# Shaping a nanobody against an HPr domain-containing protein

The surface covered by this binder is mostly helical. It is formed by two stretches of the target chain, where nonpolar side chains lie among polar and charged ones. The target is an HPr domain-containing protein from unclassified Nitrospinota, and the sequence used may be just one domain of it.

Target sequence: METIAVIIKDELGLHAKPAFRLAQLANSFKSELLIENNERKVNGKSVLEILTLSANKGSEIKLVITGEDEKNAADGLKKLLNDSLGEGNGK

Starting nanobody (VHH): QVQLVESGGGSVQAGGSLRLSCAASGNISSIRSMGWFRQGPGKEREGVASIDTSDGSTYYTDSVKGRFTISQDNAKNTIYLQMNSLKPEDTAMYFCAGSNIPLPGYFFEELVDYWGRGTQVTVSS

This is the structural model for those sequences.
């Protein structure tokens, strides 16, 4: 089991574009992804469920990743969230 | 650390072919996926093709399927992009990309760990 905590830095929050990209990436791994925000728990492979979190700038979200490729999934999800939500990428 | 060097770019008329190469050097044992991105005039950089260096699985963006073929050499340090039936819309700077994790069928620029300098491909009508 891998866990990631991320604070949303994007001015628009976890809106449709990053939510779609997050679900798209999560679906490329065999591991399951659960996303938690303020006691809400949603399936991280579902764009619609992710959007129900209504995670705005400054919100902390927790990703729980479980499966045989959980380390690769966690690394990829960290990179996406840091880059897409206000962190610069490695370029 | 890791360097990616592209070659094979140039000018060709529509319908023609080009073959791009990208040689990886340095500490390449951690590279799990390699591929190609391109950036046309006034456009965002987009994924073109990728290959999982461990099992050889390949992925293509829809606009190049059936025309482009990605491959790798036996040493797994060089990838190729065979570009057939080229169109003016394929005109772009083509960048080699490498990642320490798999890049399956969706191209995530955010996951790229190593970039080449790019090679220009120009397709005239």
């Amino acid at each position: 089991m891998e866990t990631i905590a991320v604070i949303i830095k994007d001015e628009l929050g976890l809106h449709a574009k990053p939510a779609f990209r997050l679900a798209q990436l999560a679906n490329s791994f065999k591991s399951e992804l659960l996303i938690e925000n303020n006691e809400r728990k949603v399936n991280g492979k579902s764009v619609l469920e992710i959007l129900t979190l209504s995670a705005n700038k400054g919100s902390e979200i927790k990703l729980v990743i479980t499966g045989e490729d959980e380390k690769n999934a966690a690394d990829g999800l960290k990179k996406l969230l840091n880059d897409s939500l206000g962190e610069g990428n490695g370029k | 650390q890791v360097q990616l060097v592209e070659s094979g770019g140039g000018s060709v008329q529509a319908g023609g072919s080009l073959r791009l190469s990208c040689a990886a050097s340095g500490n390449i044992s951690s590279i799990r996926s390699m591929g190609w991105f391109r950036q046309g005039p006034g456009k965002e950089r987009e994924g073109v093709a990728s290959i999982d260096t461990s099992d050889g699985s390949t992925y293509y963006t829809d606009s190049v399927k059936g025309r482009f073929t990605i491959s790798q050499d036996n040493a797994k340090n060089t990838i190729y992009l065979q570009m057939n039936s080229l169109k003016p819309e394929d005109t772009a700077m083509y960048f080699c990309a490498g990642s320490n994790i798999p890049l399956p069928g969706y191209f995530f620029e955010e996951l790229v760990d190593y970039w080449g300098r790019g090679t220009q491909v120009t397709v005239s009508s």

Every structure and outcome here is computed, and no binding has been measured. Residues are numbered sequentially along each chain, without an antibody numbering scheme.

One helical stretch of the target supplies Arg21, Gln24, Leu25, Asn27 and Ser28, followed by Phe29 in a loop. The other supplies Asn72, Asp75, Gly76, Lys79, Leu80, Asp83 and Ser84. The nanobody meets them through its CDR3 loop. Each round is compared with the parent sequence, meaning the best design so far. All replacements are in the binder, and in CDR3 unless stated otherwise.

## Round 1: Arg32 to Phe and Phe108 to Thr

Replacing Arg32 with Phe and Phe108 with Thr is predicted to be very harmful, and the variant finds no reliable pose. Arg32, in CDR1, has no stable contact with the target, whereas Phe108 lies against the target's Arg21, Gln24, Leu25 and Leu80. Losing that ring is the likelier cause, although the paired replacements cannot be separated.

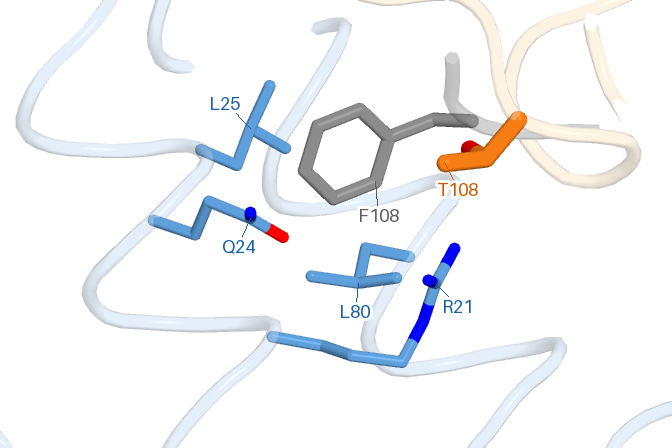
Phe108 to Thr, overlaid on the parent's pose, with the old side chain gray, the new one orange and target Arg21, Gln24, Leu25 and Leu80 blue. Here and below, any dashes link polar atoms that lie close in one sampled model; the text goes by what most predictions agree on, which may be fewer bonds.

## Round 2: Phe108 to Leu

With Phe108 to Leu alone, the design ranks far lower, and its placement is uncertain. Leucine is hydrophobic too, but smaller and branched. The patch around the target's Leu25 and Leu80 seems to need the reach and flat face of a ring.

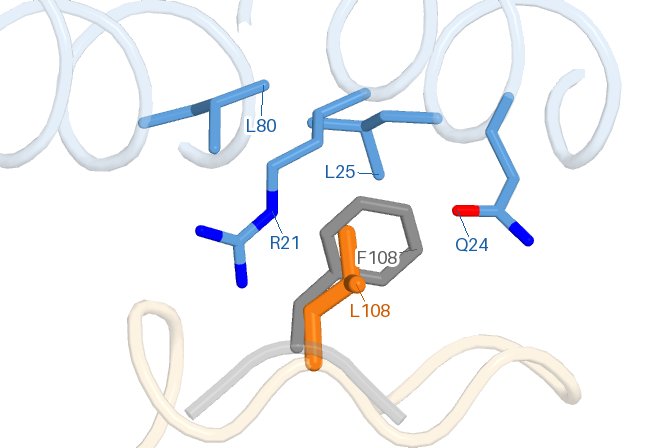
Phe108 to Leu, with target Arg21, Gln24, Leu25 and Leu80.

## Round 3: Asp113 to His

The Asp113 to His variant is predicted to bind worse. Aspartate forms a salt bridge with the target's Lys79, which a mostly neutral histidine cannot reproduce. That loss may explain why no dependable pose emerges.

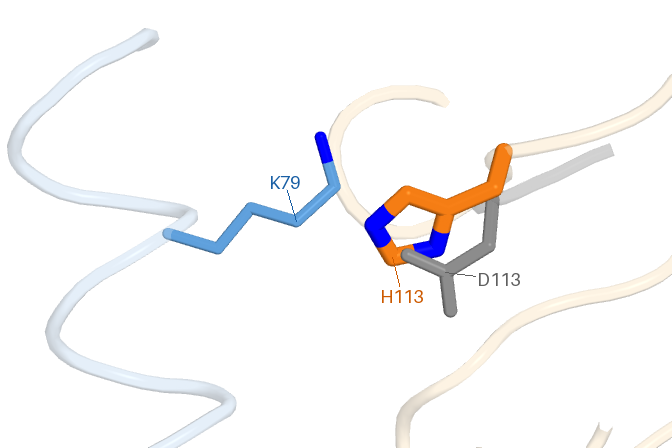
Asp113 to His, with target Lys79.

## Round 4: Asp52 to Arg and Pro104 to Gln

Together, Asp52 to Arg and Pro104 to Gln are predicted to be helpful, and both enter the parent sequence. Position 52, in CDR2, makes no lasting target contact before or after. Pro104 rests on the target's Ser28, which glutamine only grazes. The contacts do not explain the gain, and neither replacement can claim it alone.

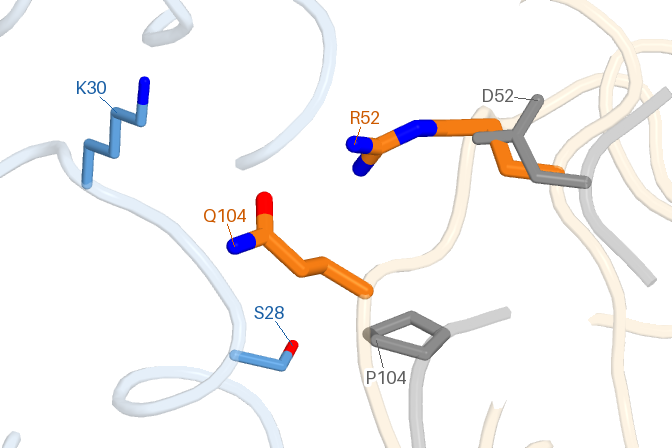
Pro104 to Gln and Asp52 to Arg, with target Ser28 and Lys30.

## Round 5: Pro102 to Ala

Pro102 to Ala ranks higher and is carried forward. Where proline simply leans on the target's Asn72, alanine makes a hydrogen bond to it through the backbone. Binder Gln104 also gains a backbone-to-backbone hydrogen bond with target Ser28. Binder Ile101 reaches target Gly76, while binder Leu111 leaves it. Removing proline frees an amide NH and relaxes the chain, which probably lets the loop settle.

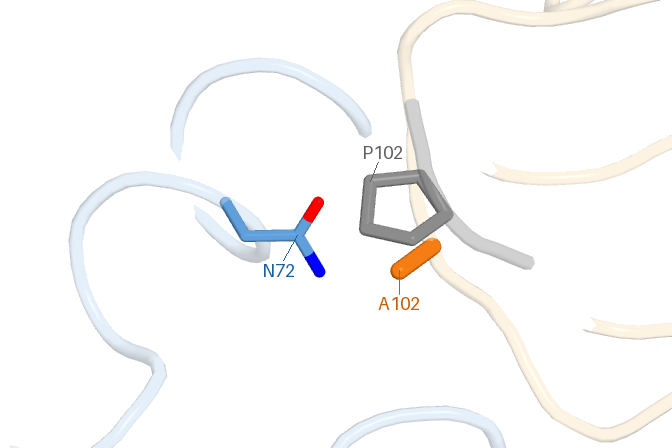
Pro102 to Ala, with target Asn72.

## Round 6: Gly105 to Ser and Phe108 to Tyr

Combining Gly105 to Ser with Phe108 to Tyr gives much worse predicted binding. Tyrosine keeps contact with the target's Arg21 and hydrogen-bonds to Gln24, but gives up Leu25 and Leu80, perhaps because its hydroxyl draws the ring toward polar partners. Ser105 only brushes target Leu25 and Ser28, and the backbone bond from binder Gln104 disappears. Either replacement could be responsible.

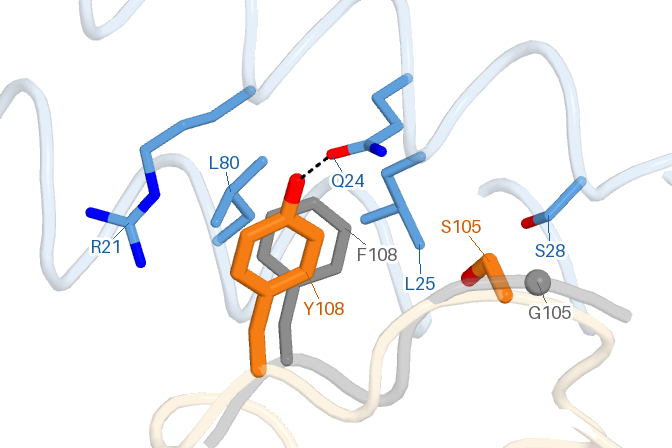
Phe108 to Tyr and Gly105 to Ser, with target Arg21, Gln24, Leu25, Ser28 and Leu80.

## Round 7: Leu111 to Gly

Leu111 to Gly ranks far below the parent sequence and leaves the binding mode unresolved. Leucine helps binder Phe108 cover the target's Leu25. Glycine removes that nonpolar cover and may also make the loop too flexible.

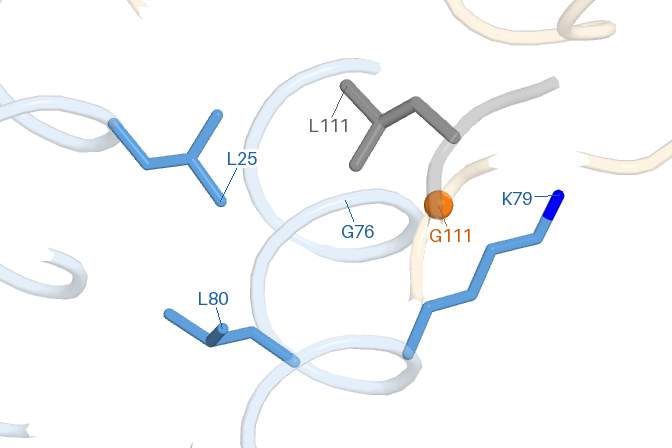
Leu111 to Gly, with target Leu25, Gly76, Lys79 and Leu80.

## Round 8: Leu103 to Met and Phe108 to Gly

The pair Leu103 to Met and Phe108 to Gly is predicted to be very harmful, with no trustworthy pose. Leu103 has only glancing contact with the target's Ser28 and Phe29. Given round 2, removing the whole Phe108 side chain is probably enough to explain the result, so we learn little about methionine.

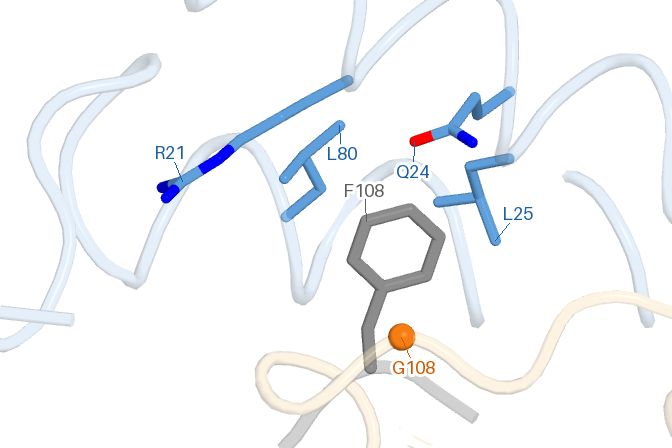
Phe108 to Gly, with target Arg21, Gln24, Leu25 and Leu80.

## Round 9: Glu110 to Met and Asp113 to Asn

Changing Glu110 to Met and Asp113 to Asn makes the design rank lower. The salt bridges from Glu110 to target Arg21 and from Asp113 to target Lys79 both vanish. Methionine lies along the target's Lys79, Leu80 and Asp83, while asparagine hardly reaches Lys79. Binder Leu111 also shifts from target Leu25 to Gly76 and Lys79. The new packing apparently cannot make up for the lost charge pairs.

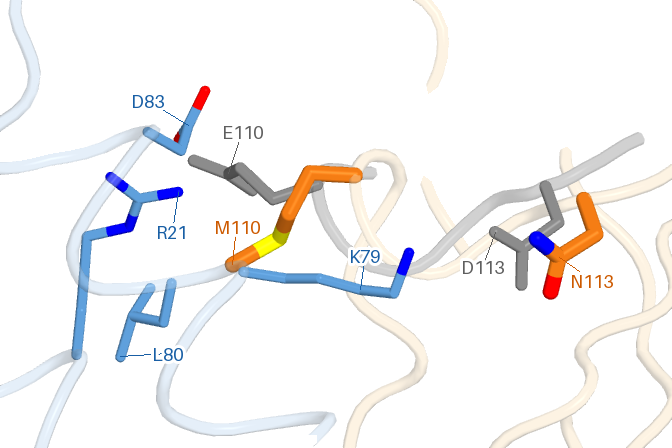
Glu110 to Met and Asp113 to Asn, with target Arg21, Lys79, Leu80 and Asp83.

## Round 10: Gly105 to Leu

For Gly105 to Leu, predicted binding is much worse. Leucine presses against the target's Ser28, which glycine only skims, but the backbone bond between binder Gln104 and Ser28 is lost. The same bond disappears with serine here in round 6, suggesting that a side chain at 105 disturbs the loop's fit.

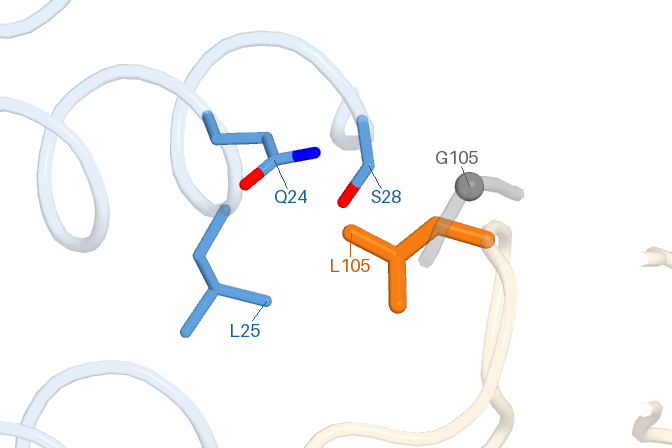
Gly105 to Leu, with target Gln24, Leu25 and Ser28.

## Round 11: Leu103 to Phe

Leu103 to Phe is predicted to bind better and becomes the parent sequence. Leucine's faint contact with the target's Ser28 and Phe29 gives way to real packing against Phe29. The larger ring plausibly spans a gap and buries nonpolar surface against an aromatic partner.

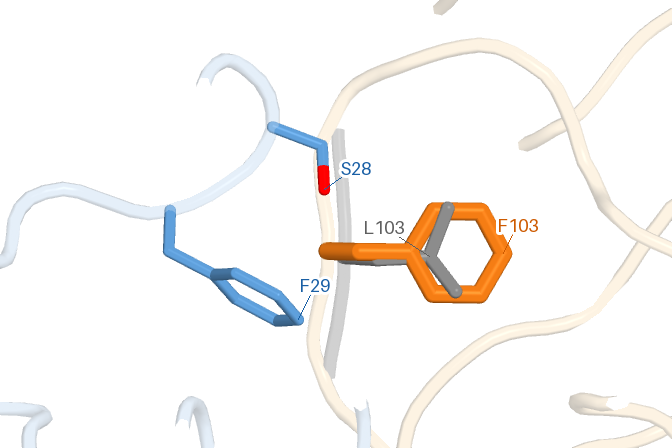
Leu103 to Phe, with target Ser28 and Phe29.

## Round 12: Gln104 to Arg and Phe108 to Ile

With Gln104 to Arg and Phe108 to Ile, the variant ranks far lower. Arginine preserves the backbone bond to the target's Ser28. Isoleucine contacts target Gln24 and Leu25 but misses Arg21 and Leu80, so suspicion falls mainly on position 108.

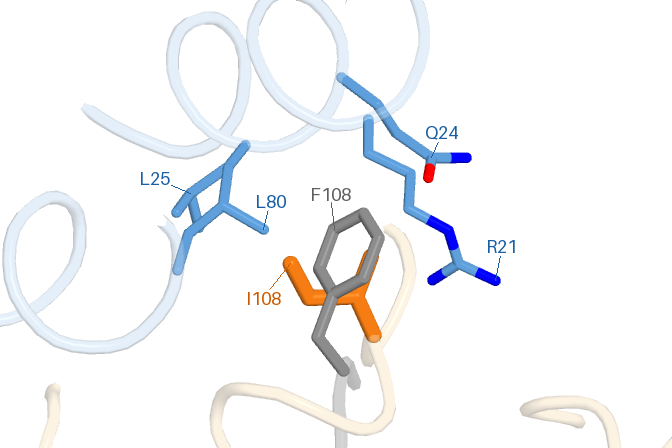
Phe108 to Ile, with target Arg21, Gln24, Leu25 and Leu80.

## Round 13: Phe103 to Asn and Glu110 to Thr

Introducing Phe103 to Asn alongside Glu110 to Thr is predicted to do great harm, and the complex cannot be modelled reliably. Asparagine puts a small polar group where a ring meets the target's Phe29. Threonine is short and uncharged, whereas Glu110 pairs with target Arg21, lies against Leu80 and Asp83, and hydrogen-bonds to Ser84. Both losses may contribute.

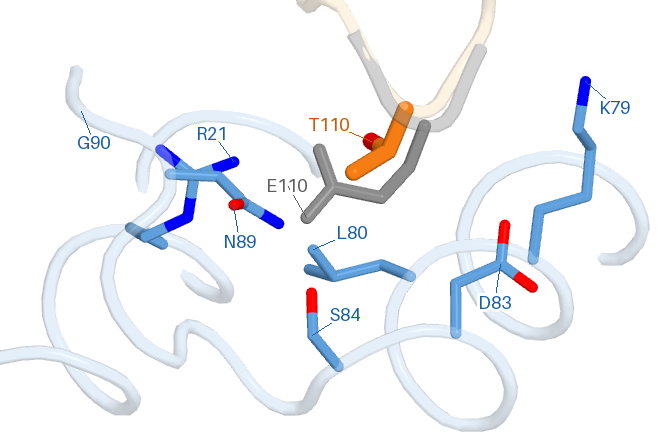
Glu110 to Thr, with target Arg21, Lys79, Leu80, Asp83 and Ser84 among the residues drawn.

## Round 14: Ile101 to Tyr and Ala102 to Arg

The design carrying Ile101 to Tyr and Ala102 to Arg ranks far lower and has no convincing pose. Ile101 nestles among the target's Phe29, Asp75, Gly76 and Lys79, while Ala102 holds its backbone close to Asn72. Either larger side chain could crowd this close approach.

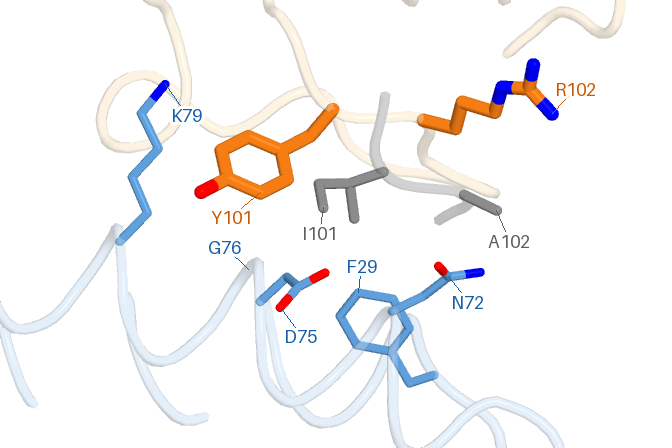
Ile101 to Tyr and Ala102 to Arg, with target Phe29, Asn72, Asp75, Gly76 and Lys79.

## Round 15: Tyr106 to Gly

Tyr106 to Gly is predicted to be very harmful. Tyrosine only grazes the target's Gln24, and glycine makes no stable contact. The larger effects lie elsewhere: binder Phe103 loses target Phe29, and binder Phe108 trades target Leu80 for Ser28. Tyr106 may therefore support the loop shape that positions both rings.

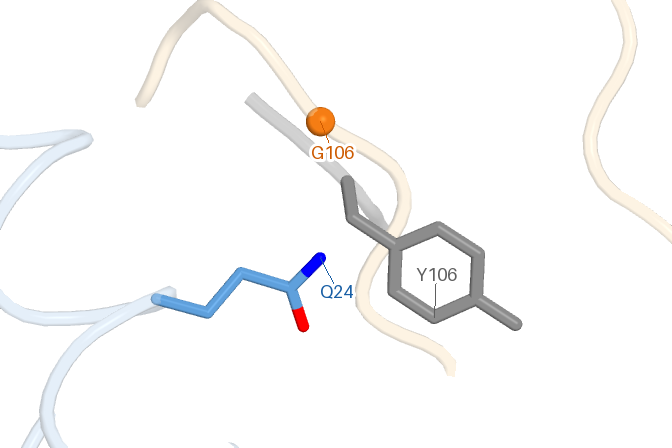
Tyr106 to Gly, with target Gln24.

## Round 16: Phe108 to Ile

On its own, Phe108 to Ile is predicted to bind much worse. Isoleucine retains the target's Leu25 but loses Arg21, Gln24 and Leu80, and new packing between binder Tyr106 and Gln24 does not compensate. This replacement is thus sufficient for a drop like that in round 12, leaving the effect of Arg104 unknown.

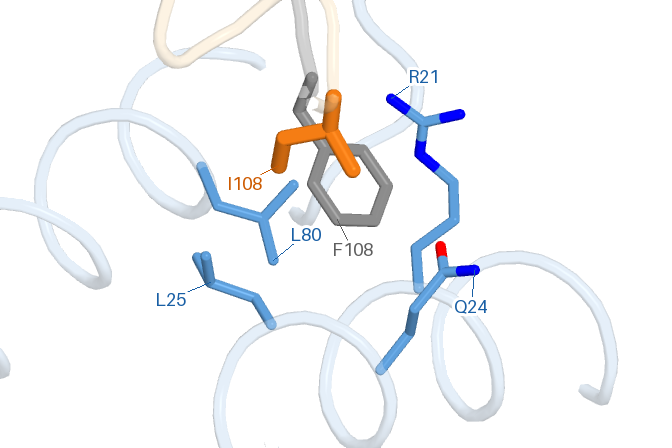
Phe108 to Ile, with target Arg21, Gln24, Leu25 and Leu80.

## Round 17: Asn100 to Leu and Gln104 to Tyr

Asn100 to Leu with Gln104 to Tyr ranks far below the parent sequence. Position 100 stays at the fringe of the target's Asn72. Tyr104 keeps the backbone bond to target Ser28 and adds packing against Ser28 and Lys30, but binder Phe108 loses target Leu80. One or both replacements may shift the loop, gaining contact at the edge at the expense of the center.

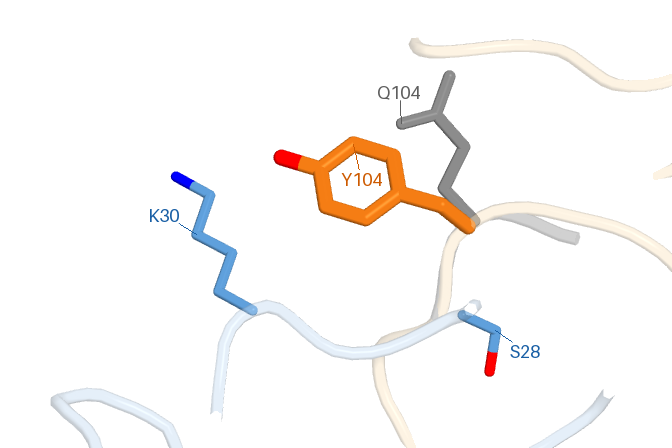
Gln104 to Tyr, with target Ser28 and Lys30.

## Round 18: Ile101 to Pro

Predicted binding is much worse with Ile101 to Pro. Proline still meets the target's Asp75, Gly76 and Lys79, but no longer Phe29. Binder Phe108 loses target Leu80, and binder Glu110 comes close to the like charge of target Asp83. A shorter side chain and a constrained backbone probably disturb the seating of the whole loop.

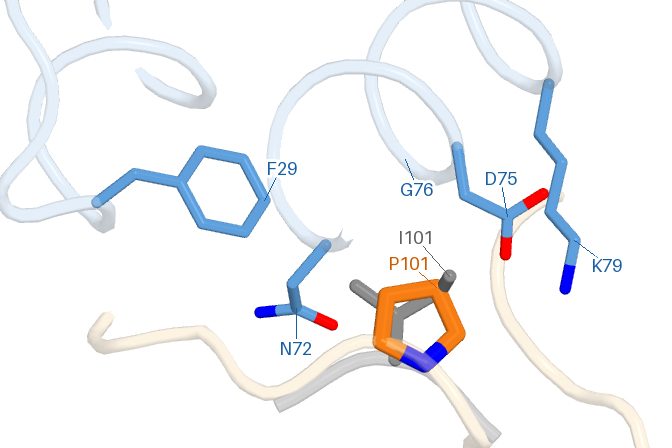
Ile101 to Pro, with target Phe29, Asn72, Asp75, Gly76 and Lys79.

## The final design

The best design is the one from round 11, carrying Asp52 to Arg, Pro102 to Ala, Leu103 to Phe and Pro104 to Gln. It ranks far higher than the starting nanobody, and its interface is predicted with confidence.

Final sequence: QVQLVESGGGSVQAGGSLRLSCAASGNISSIRSMGWFRQGPGKEREGVASIRTSDGSTYYTDSVKGRFTISQDNAKNTIYLQMNSLKPEDTAMYFCAGSNIAFQGYFFEELVDYWGRGTQVTVSS

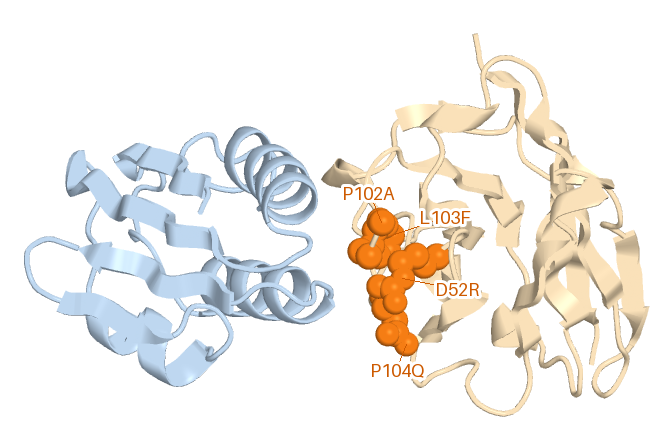
The final complex, with the target pale blue, the binder pale orange and side chains that differ from the start as orange spheres.

## What this target wants from a binder

The predictions favor a nonpolar center in CDR3. Binder Phe108 spans the target's Arg21, Gln24, Leu25 and Leu80, and binder Leu111 adds cover over Leu25. The target's Phe29 is best served by an aromatic ring at 103 and by isoleucine at 101, which also lies over Asp75, Gly76 and Lys79. Beside this center, acidic side chains are favored, with binder Glu110 facing target Arg21 and binder Asp113 facing target Lys79.

Loop shape appears to matter as well. The favored loop has alanine at 102 and glutamine at 104, whose backbones bond to the target's Asn72 and Ser28, followed by glycine at 105 and tyrosine at 106. Gln104 and Arg52 arrive together, so their separate value is unknown.

The predictions argue against replacing Phe108, neutralizing the acids, or putting proline at 101 or 102. They also disfavor a side chain at 105 and glycine at 106 or 111. An added contact seems to be a poor trade when it costs a backbone hydrogen bond or pulls Phe108 away from the target's Leu80.